# A nanobody against a DUF721 domain, round by round

The binder covers a mostly helical surface, with a few loop residues, on a DUF721 domain-containing protein from Candidatus Yanofskybacteria.

Target sequence: MFKSLNSRIAKKYGKIAKIQNTNIEIEKSFKSFMTEQFGPVAKNISCTVVYDNKANYAVFKFTNKTAANELSLRINELKRFLDKSGLKIGRIIIQ

Starting nanobody: QVQLQESGGGLVQPGGSLRLSCAASGTTFGSRVLGWYRQAPGKERELVASILSDDIIAYAESVEGRFTISRDNVKNTLYLQMNSLKPEDTAMYYCRDYNSKSWGQGTQVTVSS

The predicted pose of the binder on its target:
């Protein structure tokens, strides 16, 4: 079995795929959380999510300050919601 | 907890206008997601309009352009200005604080000739 080079390539691709899957899962779970918390207006709230896998933190950047302030009040609820989805994020940053 | 009280309903002719109010007690509206819902007899309660801020608002398609939702955080009051009313707007109208899941008791709007 070619364990040396092929195993290293597979391990590297596994890490990259895991990181990309985690970002996608965070975005999907966050969209559901936003709908639960903000209901009908959630579709009108603009937010970008960036996950830093090195420090295990997620940055949620809003264009509307009211929306950012409201999410800041719900950080613990967001963490619990993500944890229920299997997404254990060490730190959440709201911008 | 949050208690909500609607007012301003009534009987109005088609094409007329009404302004609904919803007063809150037990807390302030602040940055809460607020909304108006309506329920006609035999139908499910449906969203009419919802607001987080002056620039974050959603309307049902059936009322867009005719109804305007607004809020006054000083008076702790939610408003629904209803213009160009149609018979199909006839319903019990409810105020909701989406975040606390609180509902008001409702105010009747009847649009009839």
């Amino acid at each position: 079995m070619f364990k040396s080079l092929n195993s290293r390539i597979a391990k590297k691709y596994g890490k990259i795929a895991k990181i990309q899957n985690t970002n996608i899962e965070i975005e999907k779970s966050f969209k559901s959380f936003m709908t639960e918390q903000f209901g009908p207006v959630a579709k009108n709230i603009s937010c970008t999510v960036v996950y830093d896998n090195k420090a295990n933190y997620a940055v949620f950047k809003f264009t509307n300050k009211t929306a950012a302030n409201e999410l800041s009040l719900r950080i613990n609820e967001l963490k619990r919601f993500l944890d229920k989805s299997g997404l254990k994020i060490g730190r959440i940053i709201i911008q | 907890q949050v208690q909500l009280q609607e007012s301003g309903g009534g009987l109005v002719q088609p094409g007329g206008s009404l302004r609904l109010s919803c007063a809150a007690s037990g807390t302030t509206f602040g940055s809460r997601v607020l909304g108006w819902y309506r329920q006609a007899p035999g139908k499910e309660r449906e969203l009419v309009a919802s607001i987080l801020s002056d620039d974050i608002i959603a309307y049902a398609e059936s009322v867009e352009g005719r109804f305007t939702i607004s809020r006054d955080n000083v008076k702790n009051t939610l408003y629904l200005q209803m213009n160009s009313l149609k018979p199909e707007d006839t319903a019990m109208y409810y105020c909701r604080d989406y975040n606390s899941k609180s509902w008001g008791q409702g105010t009747q709007v009847t649009v009839s000739s």

All structures and outcomes here are computed, and none has been checked by experiment. Numbering is sequential along each chain, without an antibody scheme. Each round alters the parent sequence, the best design so far. Replaced residues belong to the binder, and the residues they touch belong to the target.

## Round 1

Leu52 packs against Phe38, Thr66 and Ala67, and Ile56 against Val41, Ile45 and Asn64. What follows from Leu52 to Val with Ile56 to Phe?

Prediction: The variant ranks far lower, with no reliable pose. Shortening one side chain while enlarging the other may spoil the fit.

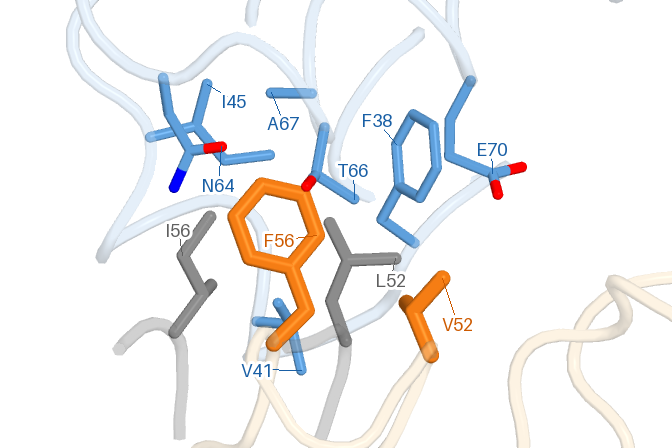
Leu52 to Val and Ile56 to Phe near Phe38 and Ile45, with old side chains gray, new ones orange and target residues blue. Throughout, dashed lines are the polar contacts of just the one model drawn; the description keeps to bonds found in a majority of the models.

## Round 2

Ser31 grazes Thr66 and Glu70, while Ala58 rests on Pro40 and Val41. How do Ser31 to Gly and Ala58 to Tyr fare?

Prediction: The pair appears harmless, and the parent stays. Gly31 brushes Glu70 and Arg74, and Tyr58 adds Lys43 to its contacts, suggesting room for a ring.

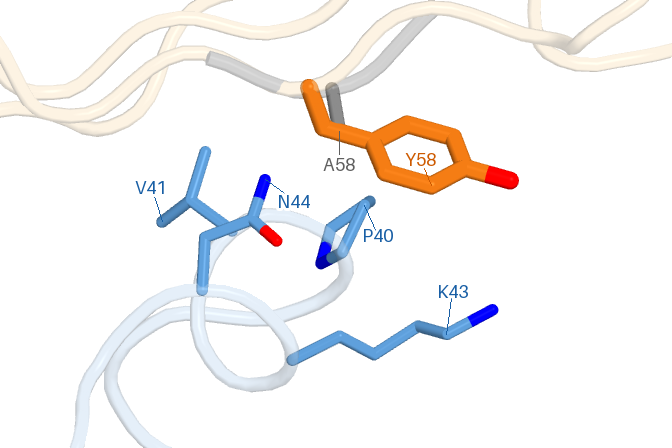
Ala58 to Tyr beside Pro40, Val41 and Lys43.

## Round 3

Asp54 has no lasting contact, and Ile56 meets Val41, Ile45 and Asn64. What about Asp54 to Lys with Ile56 to Leu?

Prediction: The modelled interface improves, and both replacements are kept. Leu56 trades Val41 for Thr66 and Ala67, perhaps because its branch lies farther out. Lys54 makes no steady contact, though its charge could matter.

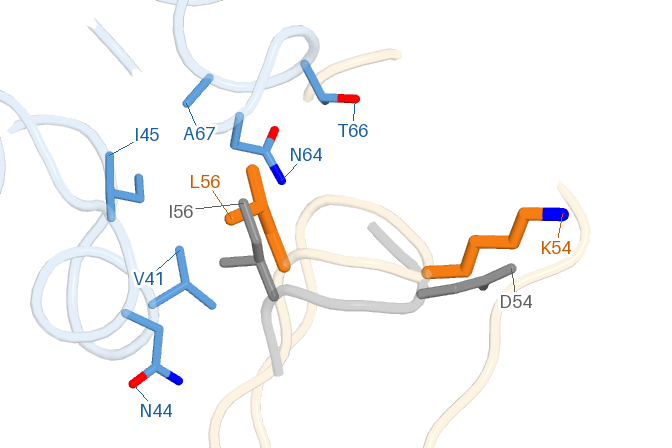
Asp54 to Lys and Ile56 to Leu, with Ile45, Thr66 and Ala67.

## Round 4

Val33 lies against Phe38, and Asp55 hydrogen-bonds to Asn64. What do Val33 to Thr and Asp55 to Gly do?

Prediction: The design comes out far behind, without a dependable pose. Polarity beside Phe38, the missing aspartate or a looser loop could be responsible.

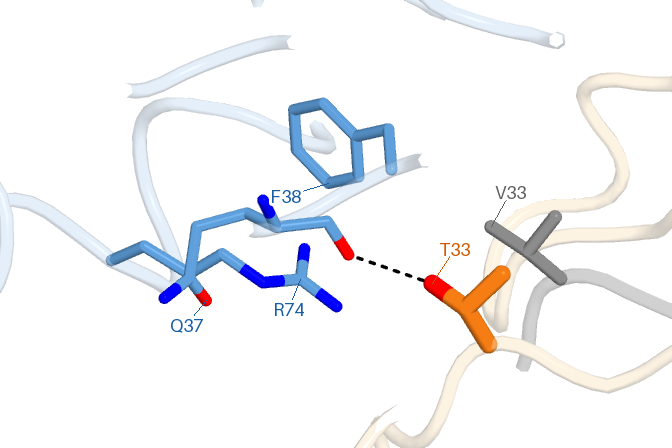
Val33 to Thr near Gln37 and Phe38.

## Round 5

Val33 touches Phe38, while Leu56 covers Ile45, Asn64, Thr66 and Ala67. Where do Val33 to Ile and Leu56 to Asn lead?

Prediction: They rank far lower, and no convincing complex forms. A polar amide probably suits Ile45 and Ala67 poorly, though Ile33 may contribute.

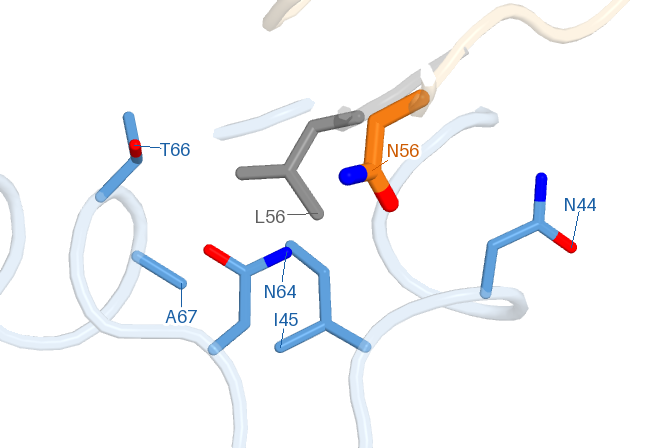
Leu56 to Asn beside Ile45, Asn64, Thr66 and Ala67.

## Round 6

Tyr98 lies across Phe38, Gly39 and Pro40 and hydrogen-bonds to the Thr35 backbone; Asn99 bonds to the Gln37 backbone. What happens with Tyr98 to Leu and Asn99 to Met?

Prediction: The modelled interface deteriorates sharply, leaving no trustworthy pose. Neither new side chain can donate a hydrogen bond, a plausible cause.

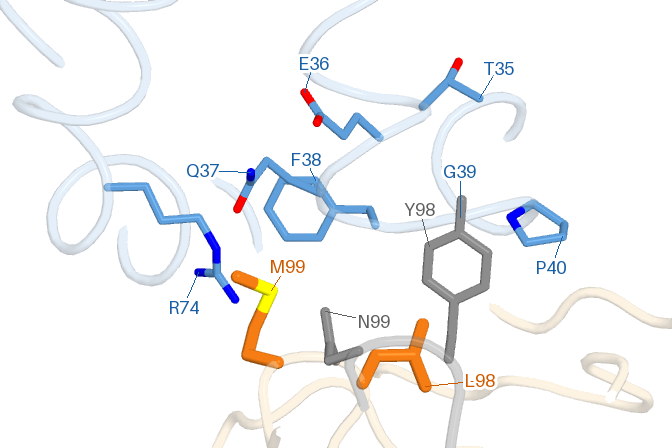
Tyr98 to Leu and Asn99 to Met, with Thr35, Gln37 and Phe38.

## Round 7

In this parent, Ser31 hydrogen-bonds to Glu70, and Tyr98 spans Thr35 and Phe38 through Pro40. How about Ser31 to Gly with Tyr98 to Thr?

Prediction: The pair is very harmful in the model. Gly31 only skims Glu70 and Arg74, and Thr98 only Gly39. Glycine was tolerated in round 2, albeit in another parent, so the lost ring is the likelier cause.

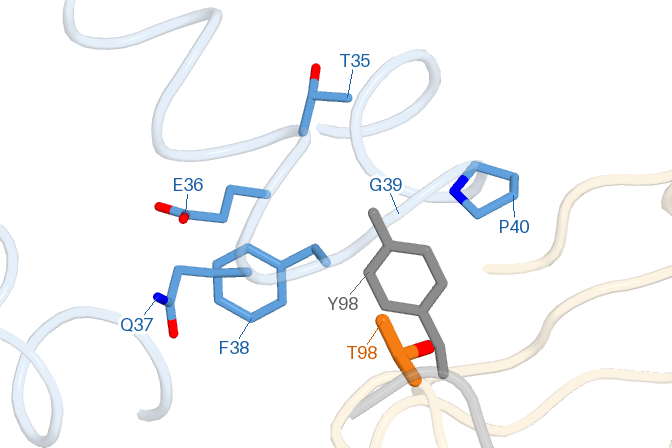
Tyr98 to Thr near Thr35, Phe38, Gly39 and Pro40.

## Round 8

Val33 contacts Phe38, and the Ile57 backbone bonds to Asn44. What is the effect of Val33 to Ile and Ile57 to Val?

Prediction: The variant ranks lower. Both contacts persist, but the binder's Ser31 and Asn99 lose their bonds to Glu70 and Gln37. Extra bulk at 33 may nudge the binder aside.

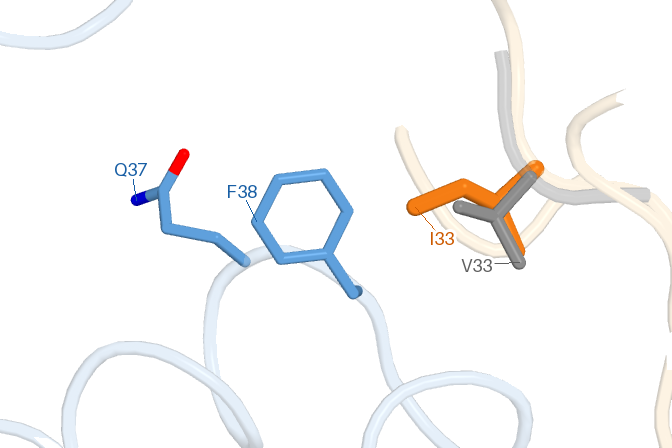
Val33 to Ile beside Gln37 and Phe38.

## Round 9

Tyr59 has no persistent contact, and Asn99 bonds to the Gln37 backbone. What comes of Tyr59 to Gly with Asn99 to Met?

Prediction: This design falls far behind. Met99 hardly reaches Gln37 and Arg74, and the bond is gone. Gly59 stays clear of the target but might destabilize the nanobody.

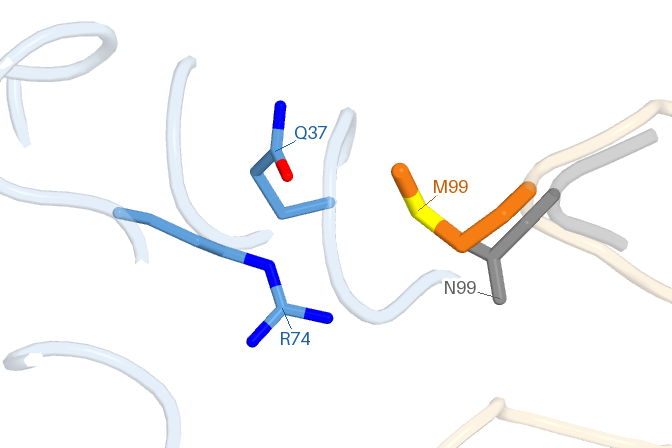
Asn99 to Met near Gln37 and Arg74.

## Round 10

Val33 sits on Phe38, and Ile57 meets Asn44 through its backbone. How do Val33 to Thr and Ile57 to Asp perform?

Prediction: They rank much lower. Thr33 still packs against Phe38 and adds a bond to its backbone, while Asp57 keeps the Asn44 bond. These contacts do not explain the drop.

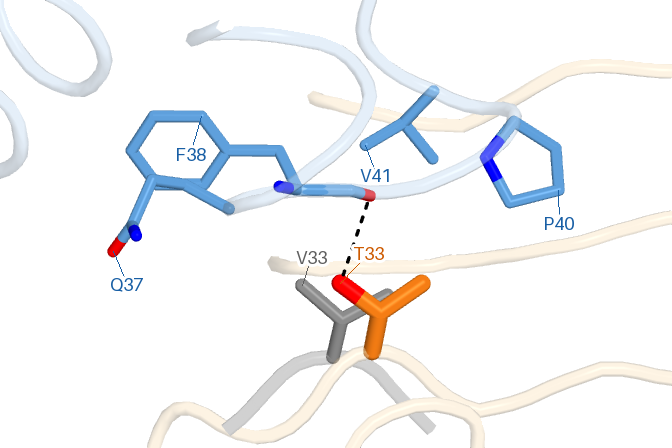
Val33 to Thr with Phe38, Pro40 and Val41.

## Round 11

Ile51 grazes Val41, and Leu52 now packs against Phe38 and Glu70. What do Ile51 to Tyr and Leu52 to Tyr bring?

Prediction: The variant comes out behind. Tyr51 still only grazes Val41, while Tyr52 adds Thr66 and a hydrogen bond to Glu70. Backbone bonds form with the target's Asn64 and Lys43, but the binder's Ser31 and Asn99 lose their bonds and Leu56 leaves Ala67. The rings may shift the whole interface.

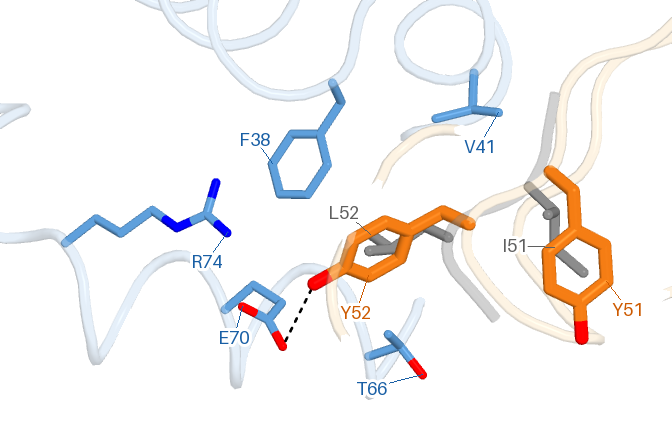
Ile51 to Tyr and Leu52 to Tyr, with Phe38, Val41 and Glu70.

## Round 12

Ser31 bonds to Glu70, and Ser53 brushes Thr66. What results from Ser31 to His and Ser53 to Arg?

Prediction: The pair comes out ahead and becomes the parent. His31 keeps the bond, packs against Glu70 and Leu73, and gains a backbone hydrogen bond with Arg74. Arg53 lies along Thr66 and Glu70, forming a salt bridge with the latter. Longer reach and complementary charge probably outweigh the binder's Ala58 leaving Val41.

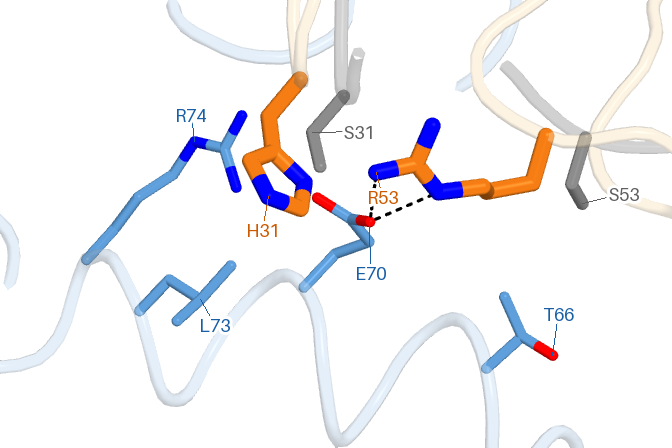
Ser31 to His and Ser53 to Arg beside Thr66, Glu70, Leu73 and Arg74.

## Round 13

Arg53 pairs with Glu70, and Tyr98 covers Phe38 through Pro40 while bonding to Thr35. What about Arg53 to Lys with Tyr98 to Gln?

Prediction: The modelled interface deteriorates badly, and no pose is credible. Lysine preserves the charge, so suspicion falls mainly on the missing tyrosine.

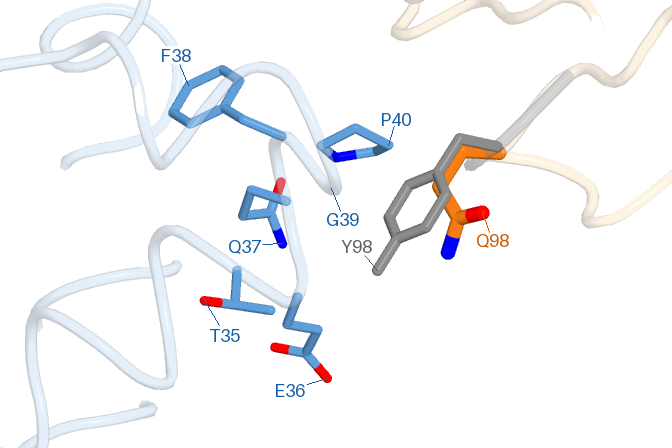
Tyr98 to Gln laid onto the parent's pose, near Thr35, Phe38 and Pro40.

## Round 14

His31 engages Glu70, Leu73 and Arg74, and Leu56 meets Ile45, Thr66 and Ala67. How do His31 to Gly and Leu56 to Ile compare?

Prediction: They rank lower. Ile56 keeps those contacts and adds Val41, but Gly31 merely skims Arg74, and the binder's Arg53 stops packing against Glu70. Losing histidine seems the larger cost.

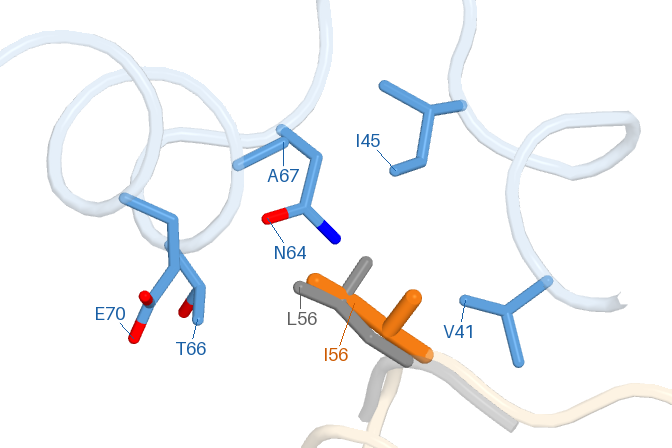
Leu56 to Ile with Val41, Ile45, Thr66 and Ala67.

## Round 15

Ser50 rests on Pro40, and Arg53 on Thr66 and Glu70. What follows from Ser50 to Glu and Arg53 to Gly?

Prediction: The combination is expected to be very harmful. Glu50 adds packing and a bond to the Val41 backbone, but Gly53 loses the salt bridge and the binder's Tyr98 slips off Pro40. Crowding a charge against nonpolar residues may compound the loss.

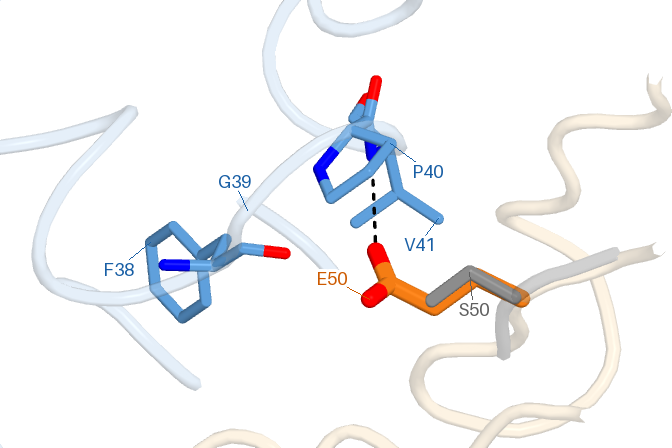
Ser50 to Glu beside Pro40 and Val41.

## Round 16

Leu52 touches Phe38 and Glu70, and Leu56 touches Ile45, Thr66 and Ala67. Where do Leu52 to Gln and Leu56 to Phe land?

Prediction: They land far behind, with no reliable pose. Glutamine may be too polar for Phe38 and phenylalanine too bulky, but neither is tested alone.

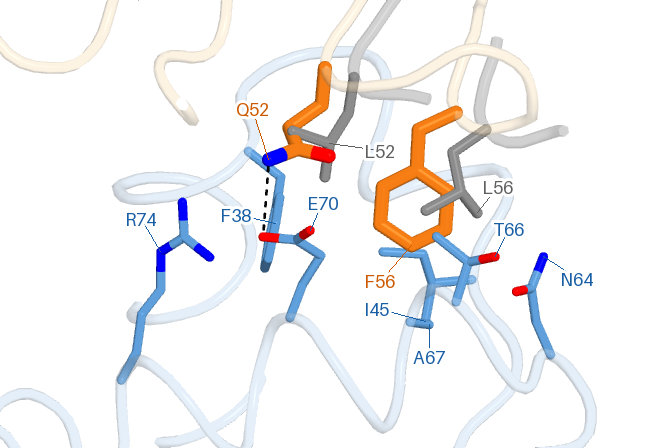
Leu52 to Gln and Leu56 to Phe near Phe38, Ile45 and Ala67.

## Round 17

Arg53 bridges to Glu70, while Leu56 lies on Ile45, Thr66 and Ala67. What do Arg53 to Asn and Leu56 to Val do?

Prediction: The design ranks lower. Asn53 only brushes Thr66 and Glu70, Val56 retreats to Val41 and Ile45, and the binder's Asp55 loses Asn64 and Thr66. Both new side chains seem too short.

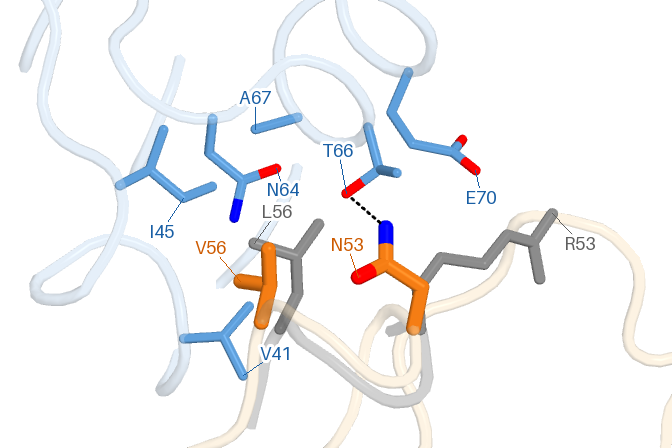
Arg53 to Asn and Leu56 to Val, with Val41, Ile45 and Glu70.

## What does this target want?

The best design comes from round 12 and carries Ser31 to His, Ser53 to Arg, Asp54 to Lys and Ile56 to Leu. It ranks far higher than the start, with a confidently predicted interface.

Final nanobody: QVQLQESGGGLVQPGGSLRLSCAASGTTFGHRVLGWYRQAPGKERELVASILRKDLIAYAESVEGRFTISRDNVKNTLYLQMNSLKPEDTAMYYCRDYNSKSWGQGTQVTVSS

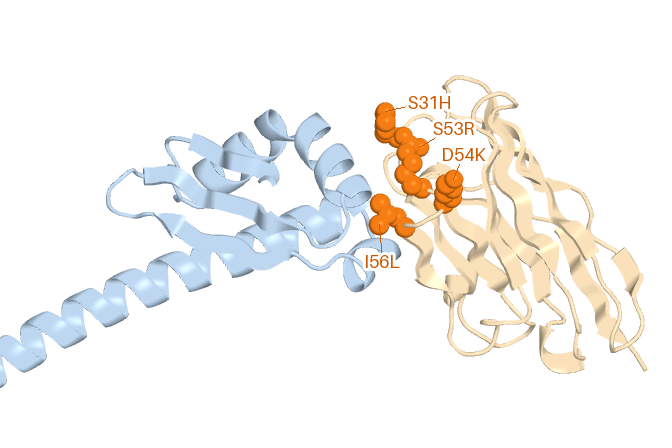
The final complex, with the target pale blue, the binder pale orange and side chains that differ from the start as orange spheres.

Because replacements came in pairs, single-position preferences are inferences. The predictions favor binder Tyr98 over the target's Phe38, Gly39 and Pro40, with Tyr98 and Asn99 bonding to its backbone. They favor compact, nonpolar Val33 and Leu52 against Phe38, and Leu56 against Ile45, Thr66 and Ala67. Around the target's Glu70, they prefer histidine at 31 and a long, positive arginine at 53. The binder's Leu47, Ser50 and Ala58 surround Pro40, Asp55 bonds to Asn64 and Thr66, and the Ile57 backbone holds Asn44.

The predictions argue against removing the ring at 98 or the amide at 99, shortening 53, altering Val33, or placing aromatic or polar side chains at 52 and 56. A new hydrogen bond is no assurance of progress, since several variants gain one and still rank lower.